Mutations in a nanobody designed against an actinomycete alkylhydroperoxidase

Target alkylhydroperoxidase, possibly a single domain: MSRLNIAEAAPASYQALIRSQRAVHDSPLDNALCELVKIRVSQLNGCLFCIDMHTTQARRDGESEQRLHHLAAWHESPLYDERERAALAYAEAVTRCENVGDAQWADLRARFPAEEELGHLVLQVALINALNRLAVPLRTEPLLGSPMA

Starting nanobody binder: EVQLLESGGGLVQPGGSLRLSCAASGFTFRVSAMSWVRQAPGKGPEWVSGILGYEGDTYYARSVEGRFTISRDNSKNTLYLQMNSLRAEDTAVYYCAKIGDLGLVDSIDGIEHRGQGTLVTVSS

Predicted complex (target, then binder):
């Protein structure tokens, strides 16, 4: 059981975060790429709830087990394309509070030339970090599967 | 204990309408995201529509947008699905679902609880 029901305690602020995540989901930014980013950030932040939910959703959406297994060491895997690699590198740097240098930013921009996609990627990375930082200290329990068959 | 009890299914002709209801108890309904998910015979589950807690933003699968309307009455702890212009491909068991904390409203794998389902059959 979680330490605090955040939806009851701060409904307006909590729902604003959820609406922002929904807006990224409805954006032109590819949702399969977003799932990889969310899983990798959740691994770095140790968020079991988010890892469980997003890996399960990714598998349902057709993501391969091999790509999911490699994700923790994606840098050394040949299974990710250049857009995915740029997004993952950006997500890791932000999550670790490292500098995103001008060369890295230029590469990211080249891979995401449509500014709406790039803006939603930047927001996705911020949002998943925020959601991890709710779930982890509040001890949100993982669902461990879906009641839907 | 969470309980979700669907009703309102039945047999209807193409072009007809039905309204599904879901009585909810055992949790704070007003702040919980809810959805409708359907499962046709022999097929996997398909998300139909979702509604956020609190201010109640609504979302729809493309296959039902413009025909179905999700709504909630927080004073009665009841979720609704108004289904208009029904088609044969809408035939399925319809489940009321509670989305877990931090789950996406359109995620099958973010569903924390579901009801027993109510059968909708669209047939001439």
């Amino acid at each position: 059981m979680s330490r605090l029901n955040i939806a009851e305690a701060a409904p307006a602020s909590y729902q604003a975060l959820i609406r922002s995540q929904r807006a990224v989901h409805d954006s032109p930014l590819d949702n399969a790429l977003c799932e990889l980013v969310k899983i990798r950030v959740s691994q770095l932040n140790g968020c079991l709830f988010c890892i469980d939910m997003h890996t399960t959703q990714a598998r349902r959406d057709g993501e391969s087990e091999q790509r999911l297994h490699h994700l923790a060491a994606w840098h050394e895997s040949p299974l990710y394309d250049e857009r995915e690699r740029a997004a993952l590198a950006y997500a890791e740097a932000v999550t670790r509070c490292e500098n995103v240098g001008d060369a890295q930013w230029a590469d990211l921009r080249a891979r995401f030339p449509a500014e709406e996609e790039l803006g939603h990627l930047v927001l996705q990375v911020a949002l998943i970090n925020a959601l991890n930082r709710l779930a982890v200290p509040l001890r949100t329990e993982p669902l461990l599967g879906s009641p839907m068959a | 204990e969470v309980q979700l009890l669907e009703s309102g299914g039945g047999l209807v002709q193409p072009g007809g309408s039905l309204r599904l209801s879901c009585a909810a108890s055992g949790f704070t309904f007003r702040v919980s995201a809810m959805s409708w998910v359907r499962q046709a015979p022999g097929k996997g589950p398909e998300w139909v529509s979702g509604i956020l807690g609190y201010e109640g933003d609504t979302y729809y699968a493309r296959s039902v947008e413009g025909r179905f309307t999700i709504s909630r009455d927080n004073s009665k702890n009841t979720l609704y699905l108004q289904m208009n212009s029904l088609r044969a491909e809408d035939t399925a068991v319809y489940y009321c679902a509670k989305i877990g904390d931090l789950g996406l409203v359109d995620s099958i794998d973010g569903i924390e609880h579901r009801g027993q389902g109510t059968l909708v059959t669209v047939s001439s």

The site was mostly helical. It included nonpolar target residues (Tyr14, Phe49, Met53, Leu131, Leu134, Ala135), the basic Arg19, Arg22 and Arg60, and a loop carrying Leu143, Pro147 and Met148. The binder met it with all three CDRs and part of its framework. Numbering is sequential along each chain and follows no antibody scheme. All structures and binding effects described here, however plausible, were computed rather than measured.

With Y54L+I111Y, predicted binding diminished relative to the starting design, which remained the baseline. In CDR2, Tyr54 had rested against target Pro11 and Ala12, whereas leucine reached only Pro11. In CDR3, Tyr111 kept isoleucine's contact with target Pro147 and added Met148. However, framework Val37 lost Met148, and framework Arg114 lost its hydrogen bond to the Pro147 backbone, so the larger ring may have displaced useful contacts.

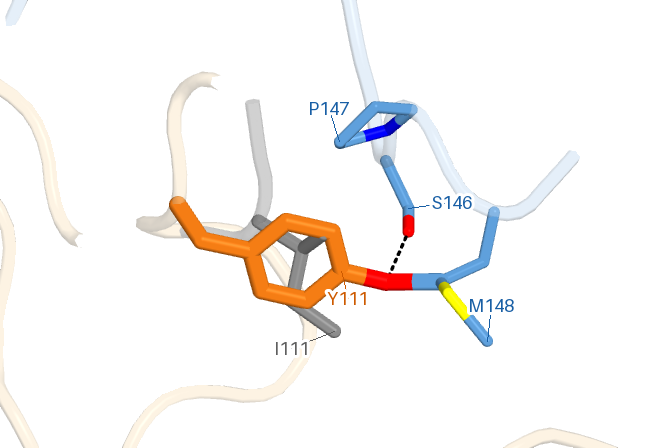
I111Y beside target Ser146, Pro147 and Met148, with the old side chain gray, the new one orange and target residues blue. These views use one predicted model apiece and draw its polar contacts as dashes; some don't hold up in repeat predictions, and the text doesn't count them.

The G53K+L102D variant was expected to bind far more weakly than the baseline and was dropped. Gly53 in CDR2 had only grazed target Gln15, while Leu102 in CDR3 had nestled against target Tyr14, Phe49 and Ala135. The variant could not be placed reliably, leaving its contacts unknown. Burying a carboxylate among nonpolar residues was one plausible cost.

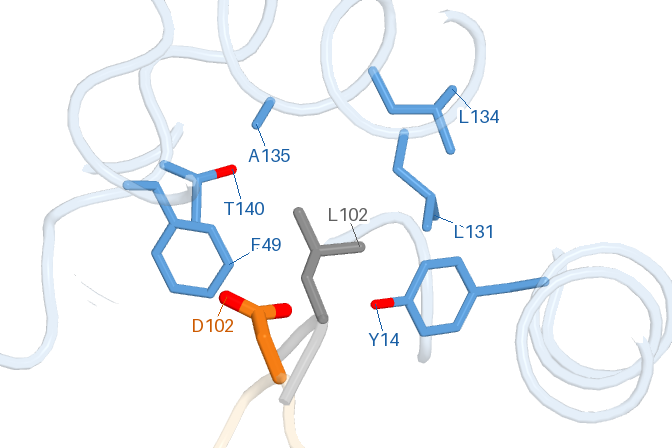
L102D with target Tyr14, Phe49, Leu134 and Ala135.

The S107T+G110E design was predicted to associate with the target about as readily as the baseline, which was retained. Within CDR3, Thr107 gave up serine's hydrogen bond to target Gln57. Glu110, replacing a glycine that made little contact, bonded to Gln57 instead and leaned on target Met53. These gains may have offset the losses, which included the binder Arg114 hydrogen bond.

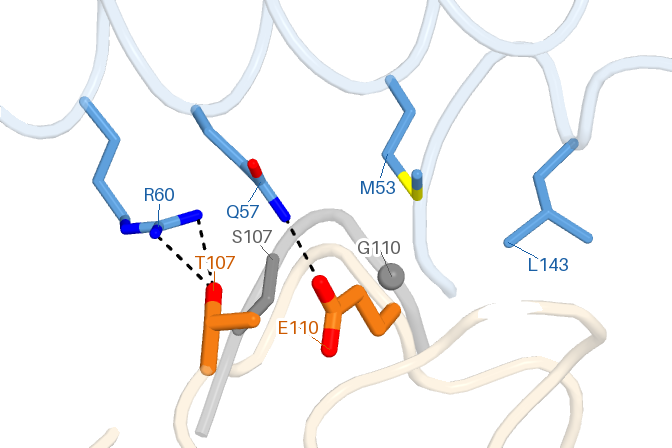
S107T+G110E near target Met53, Gln57, Arg60 and Leu143.

Once Y54Q+G100A was introduced, the modelled interaction strengthened, and this design became the baseline. Binder Gln54 kept target Pro11 but lost Ala12. In CDR3, Gly100 had made no steady contact, whereas the alanine methyl reached target Phe49 and Leu143. Binder Leu102 also gained target Leu134 and Thr140. Filling a small nonpolar gap was a likely benefit, though neither mutation was tested alone.

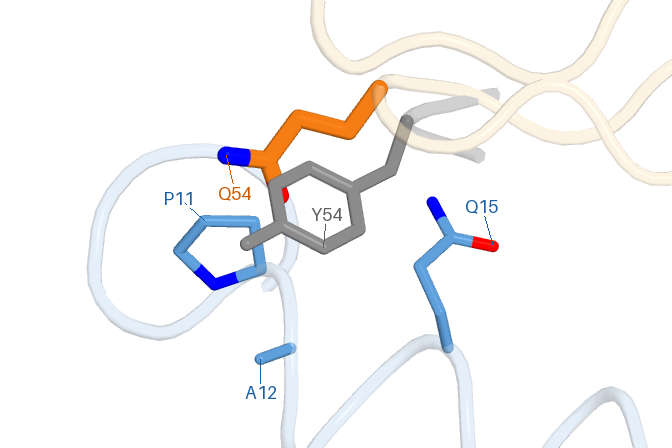
Y54Q beside target Pro11, Ala12 and Gln15.

With Y59M+L102K, computed binding diminished, and the pair was discarded. Met59 in CDR2 lay against target Arg22 as tyrosine had. Binder Lys102 kept most of leucine's neighbours and hydrogen-bonded to target Thr140, but no longer packed against Tyr14. The new bond probably did not repay the cost of removing a charge from water.

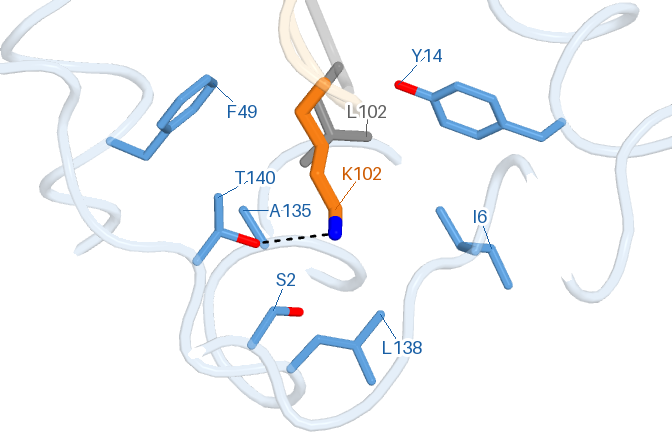
L102K among target Tyr14, Phe49, Ala135 and Thr140.

The A100W+L102Y variant was expected to bind more weakly than the baseline and was not kept. Binder Trp100 added target Thr140 to alanine's contacts, while binder Tyr102 gained target Ile6 and lost Ala135. The contacts alone did not explain the decline, although two large rings beside target Phe49 may have crowded the site.

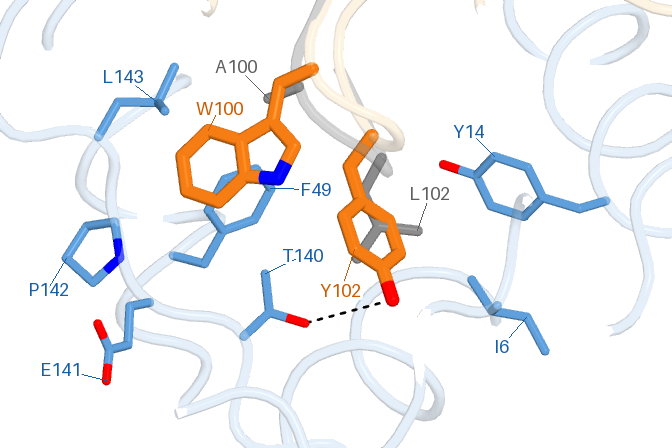
A100W+L102Y with target Ile6, Tyr14, Phe49, Thr140 and Leu143.

The Q54G+G103Q design was predicted to associate about as readily as the baseline, which stood. In CDR3, Gly103 had only skimmed the surface, whereas glutamine reached target Ile18, Met53 and Leu131. Meanwhile, binder position 54 lost target Pro11, and binder Ala100 lost target Phe49 and Leu143. Packing seemed to have been traded between positions.

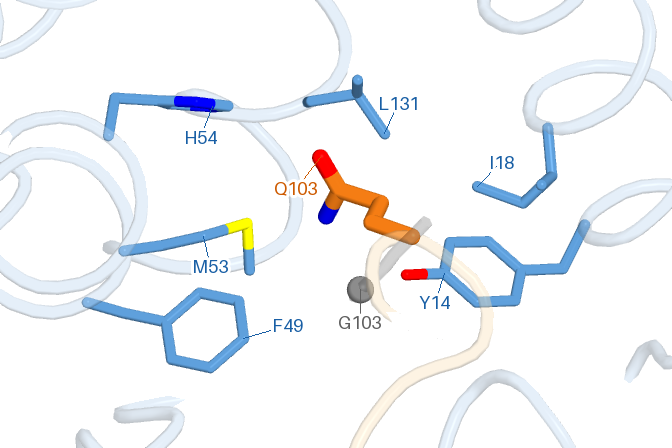
G103Q near target Tyr14, Ile18, Met53 and Leu131.

Once L102D+G103Q was introduced, the modelled interaction weakened greatly, and the design was rejected. Binder Asp102 hydrogen-bonded to target Tyr14 but lost leucine's contacts with Leu134, Ala135 and Thr140. Binder Gln103 touched only target Met53. Because G103Q had been tolerated in another pairing, suspicion fell on the short, charged aspartate in nonpolar surroundings.

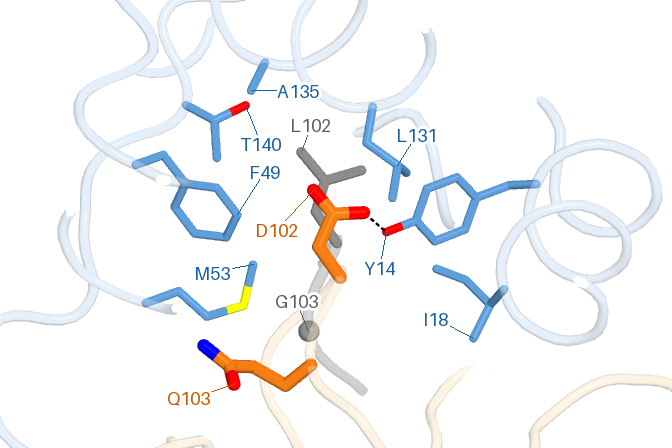
L102D+G103Q among target Tyr14, Phe49, Met53 and Ala135.

With I111Y+E112K, predicted binding diminished, so the baseline stayed. Binder Tyr111 again spanned target Pro147 and Met148, and this time binder Ile108 lost Met148. Lys112 in CDR3 lay against target Leu143 as glutamate had. Competition for Met148 would fit both designs containing Tyr111, though the charge reversal could also have contributed.

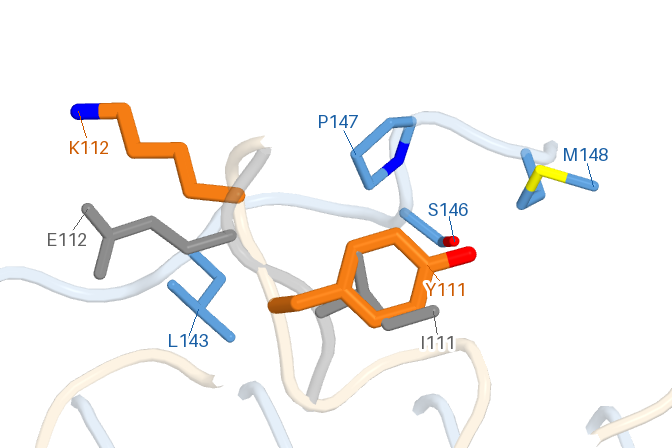
I111Y+E112K along target Leu143, Ser146, Pro147 and Met148.

The G53N+D106S variant was expected to bind on par with the baseline and was not adopted. Binder Asn53 made fuller contact with target Gln15 than glycine had, while neighbouring Gln54 lost target Pro11. In CDR3, Asp106 had formed a salt bridge to target Arg22 and a hydrogen bond to His25. Serine offered just a hydrogen bond to Arg22, suggesting that the bridge was dispensable.

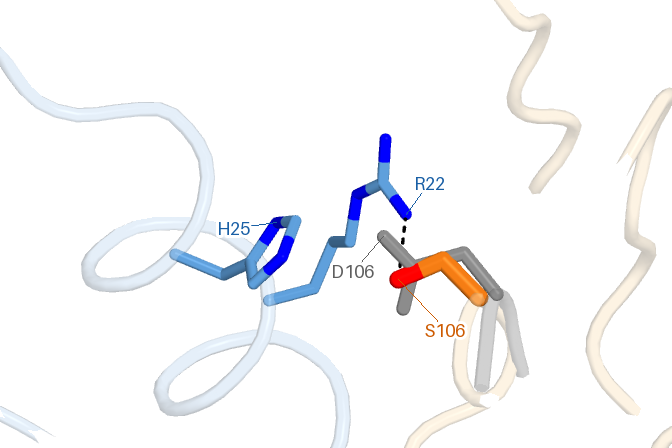
D106S beside target Arg22 and His25.

The L104R+S107E design was predicted to associate less readily than the baseline and was set aside. In CDR3, Leu104 had rested on target Gln21. Arginine instead hydrogen-bonded to target His25 but came close to target Lys38, where like charges probably repelled. Binder Glu107 also forfeited serine's hydrogen bond to target Gln57.

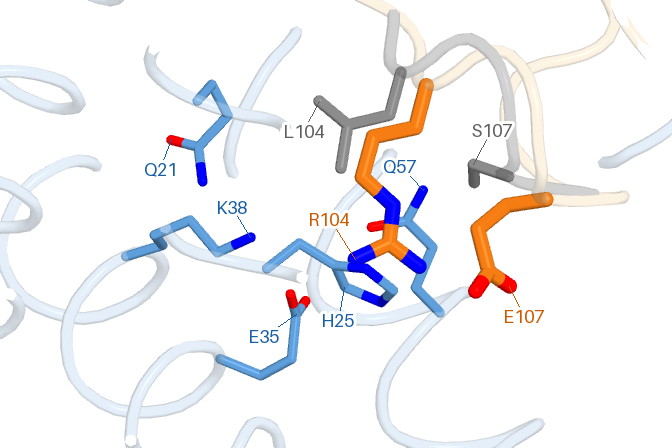
L104R+S107E near target Gln21, His25, Lys38 and Gln57.

Once D57I+L102T was introduced, the computed interaction weakened sharply, and neither mutation was kept. Ile57 in CDR2 still touched target Arg19 but could not replace aspartate's salt bridge. Binder Thr102 retained the backbone hydrogen bond to target Tyr14, yet packed only against Phe49. Threonine was probably too short to fill leucine's space, although the two losses could not be separated.

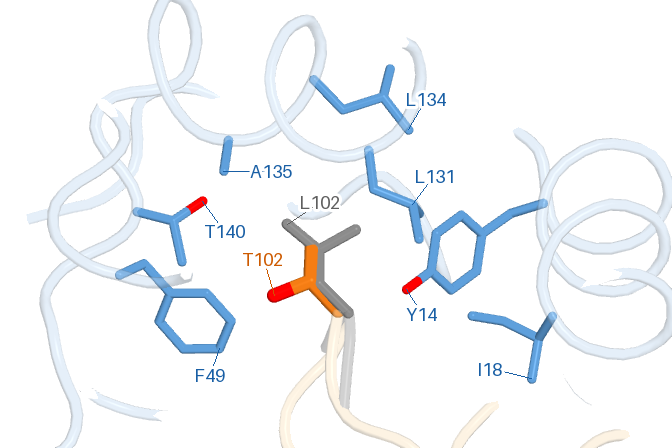
L102T with target Tyr14, Phe49, Leu134, Ala135 and Thr140.

With G103A+E112Q, predicted binding was enhanced, making this the new baseline. Binder Ala103 settled against target Met53, which glycine had only brushed, and binder Gln112 preserved the contact with target Leu143 without glutamate's charge. Binder Leu104 gained target Arg22 and His25, while binder Asp106 lost its bond to His25. Either the added methyl or a neutral side chain beside Leu143 could have helped.

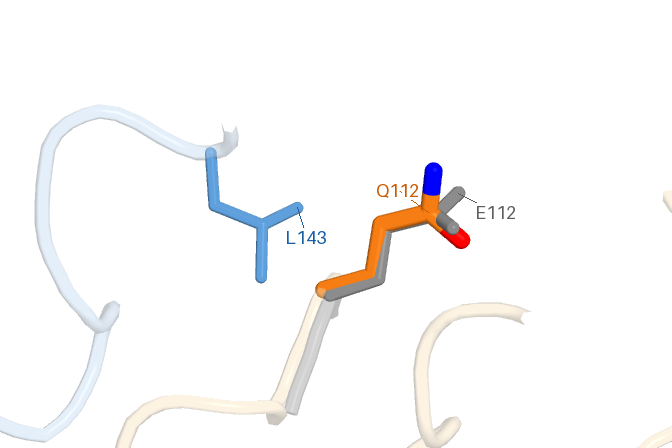
E112Q beside target Leu143.

The D106G+G110A variant was expected to bind more strongly than the baseline and replaced it. Binder Gly106 surrendered the salt bridge to target Arg22, but the backbone of neighbouring Val105 now hydrogen-bonded to that arginine. Binder Ala110, like glycine, only grazed target Met53 and Leu143. Target Arg19 gained binder Leu52 and lost its salt bridge to binder Glu55, and binder Leu102 exchanged target Phe49 for Leu131. These mixed changes gave no clear explanation, though CDR3 may have settled more comfortably.

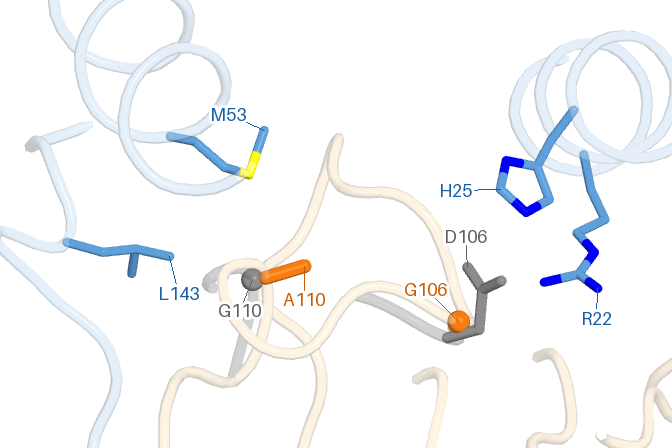
D106G+G110A with target Arg22, His25, Met53 and Leu143.

The A100Y+A110W design was predicted to associate far less readily than the baseline and was discarded. Binder Trp110 pressed against target Met53, Thr56 and Leu143 and hydrogen-bonded to Gln57, but binder Tyr100 lost target Phe49. Binder Leu102, Ala103 and Ile108 lost target Leu134, Met53 and Met148, respectively. The added bulk may have levered CDR3 out of position.

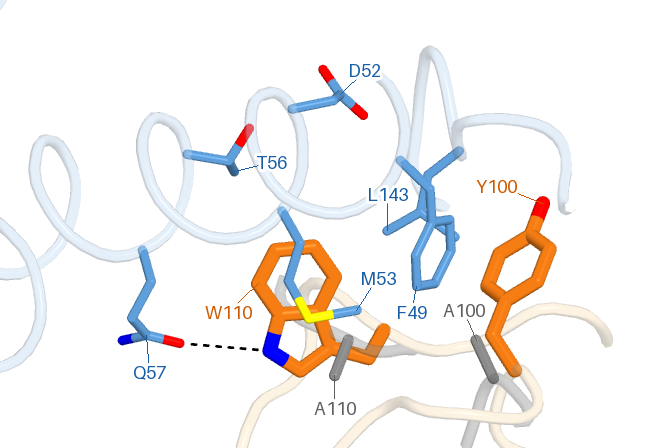
A100Y+A110W among target Phe49, Met53, Thr56, Gln57 and Leu143.

The best design overall carried Y54Q+G100A+G103A+D106G+G110A+E112Q and was predicted to bind far better than the start, with a confidently modelled interface.

Final nanobody: EVQLLESGGGLVQPGGSLRLSCAASGFTFRVSAMSWVRQAPGKGPEWVSGILGQEGDTYYARSVEGRFTISRDNSKNTLYLQMNSLRAEDTAVYYCAKIADLALVGSIDAIQHRGQGTLVTVSS

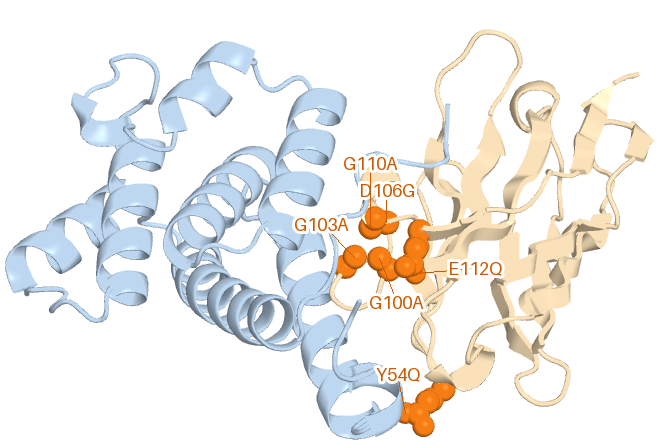
The whole final complex, with the target pale blue, the binder pale orange and side chains differing from the start as orange spheres.

For this target, the predictions favored a CDR3 built around Leu102, a medium-sized nonpolar side chain against target Tyr14, Leu131, Leu134 and Ala135. Every design replacing it with Asp, Thr, Lys or Tyr fared worse, though each carried a second mutation. Around it, they favored alanine at binder positions 100, 103 and 110, glycine at 106 and neutral glutamine at 112, again on the evidence of paired changes.

The favored design also kept binder Asp57 and Asp109 paired with target Arg19 and Arg60, whereas target Arg22 needed no acidic partner. Binder Thr28 and Val31 met target Glu8, and binder Ile108, Ile111 and framework Val37, Pro45, Tyr95 and Arg114 enclosed target Pro147 and Met148, although most of these positions were never varied. The predictions disfavored designs with large aromatics at binder positions 100, 110 or 111, a charge at 102, or arginine at 104 near target Lys38. Modest side chains that left their neighbours room generally did better than bulky ones that added contacts of their own.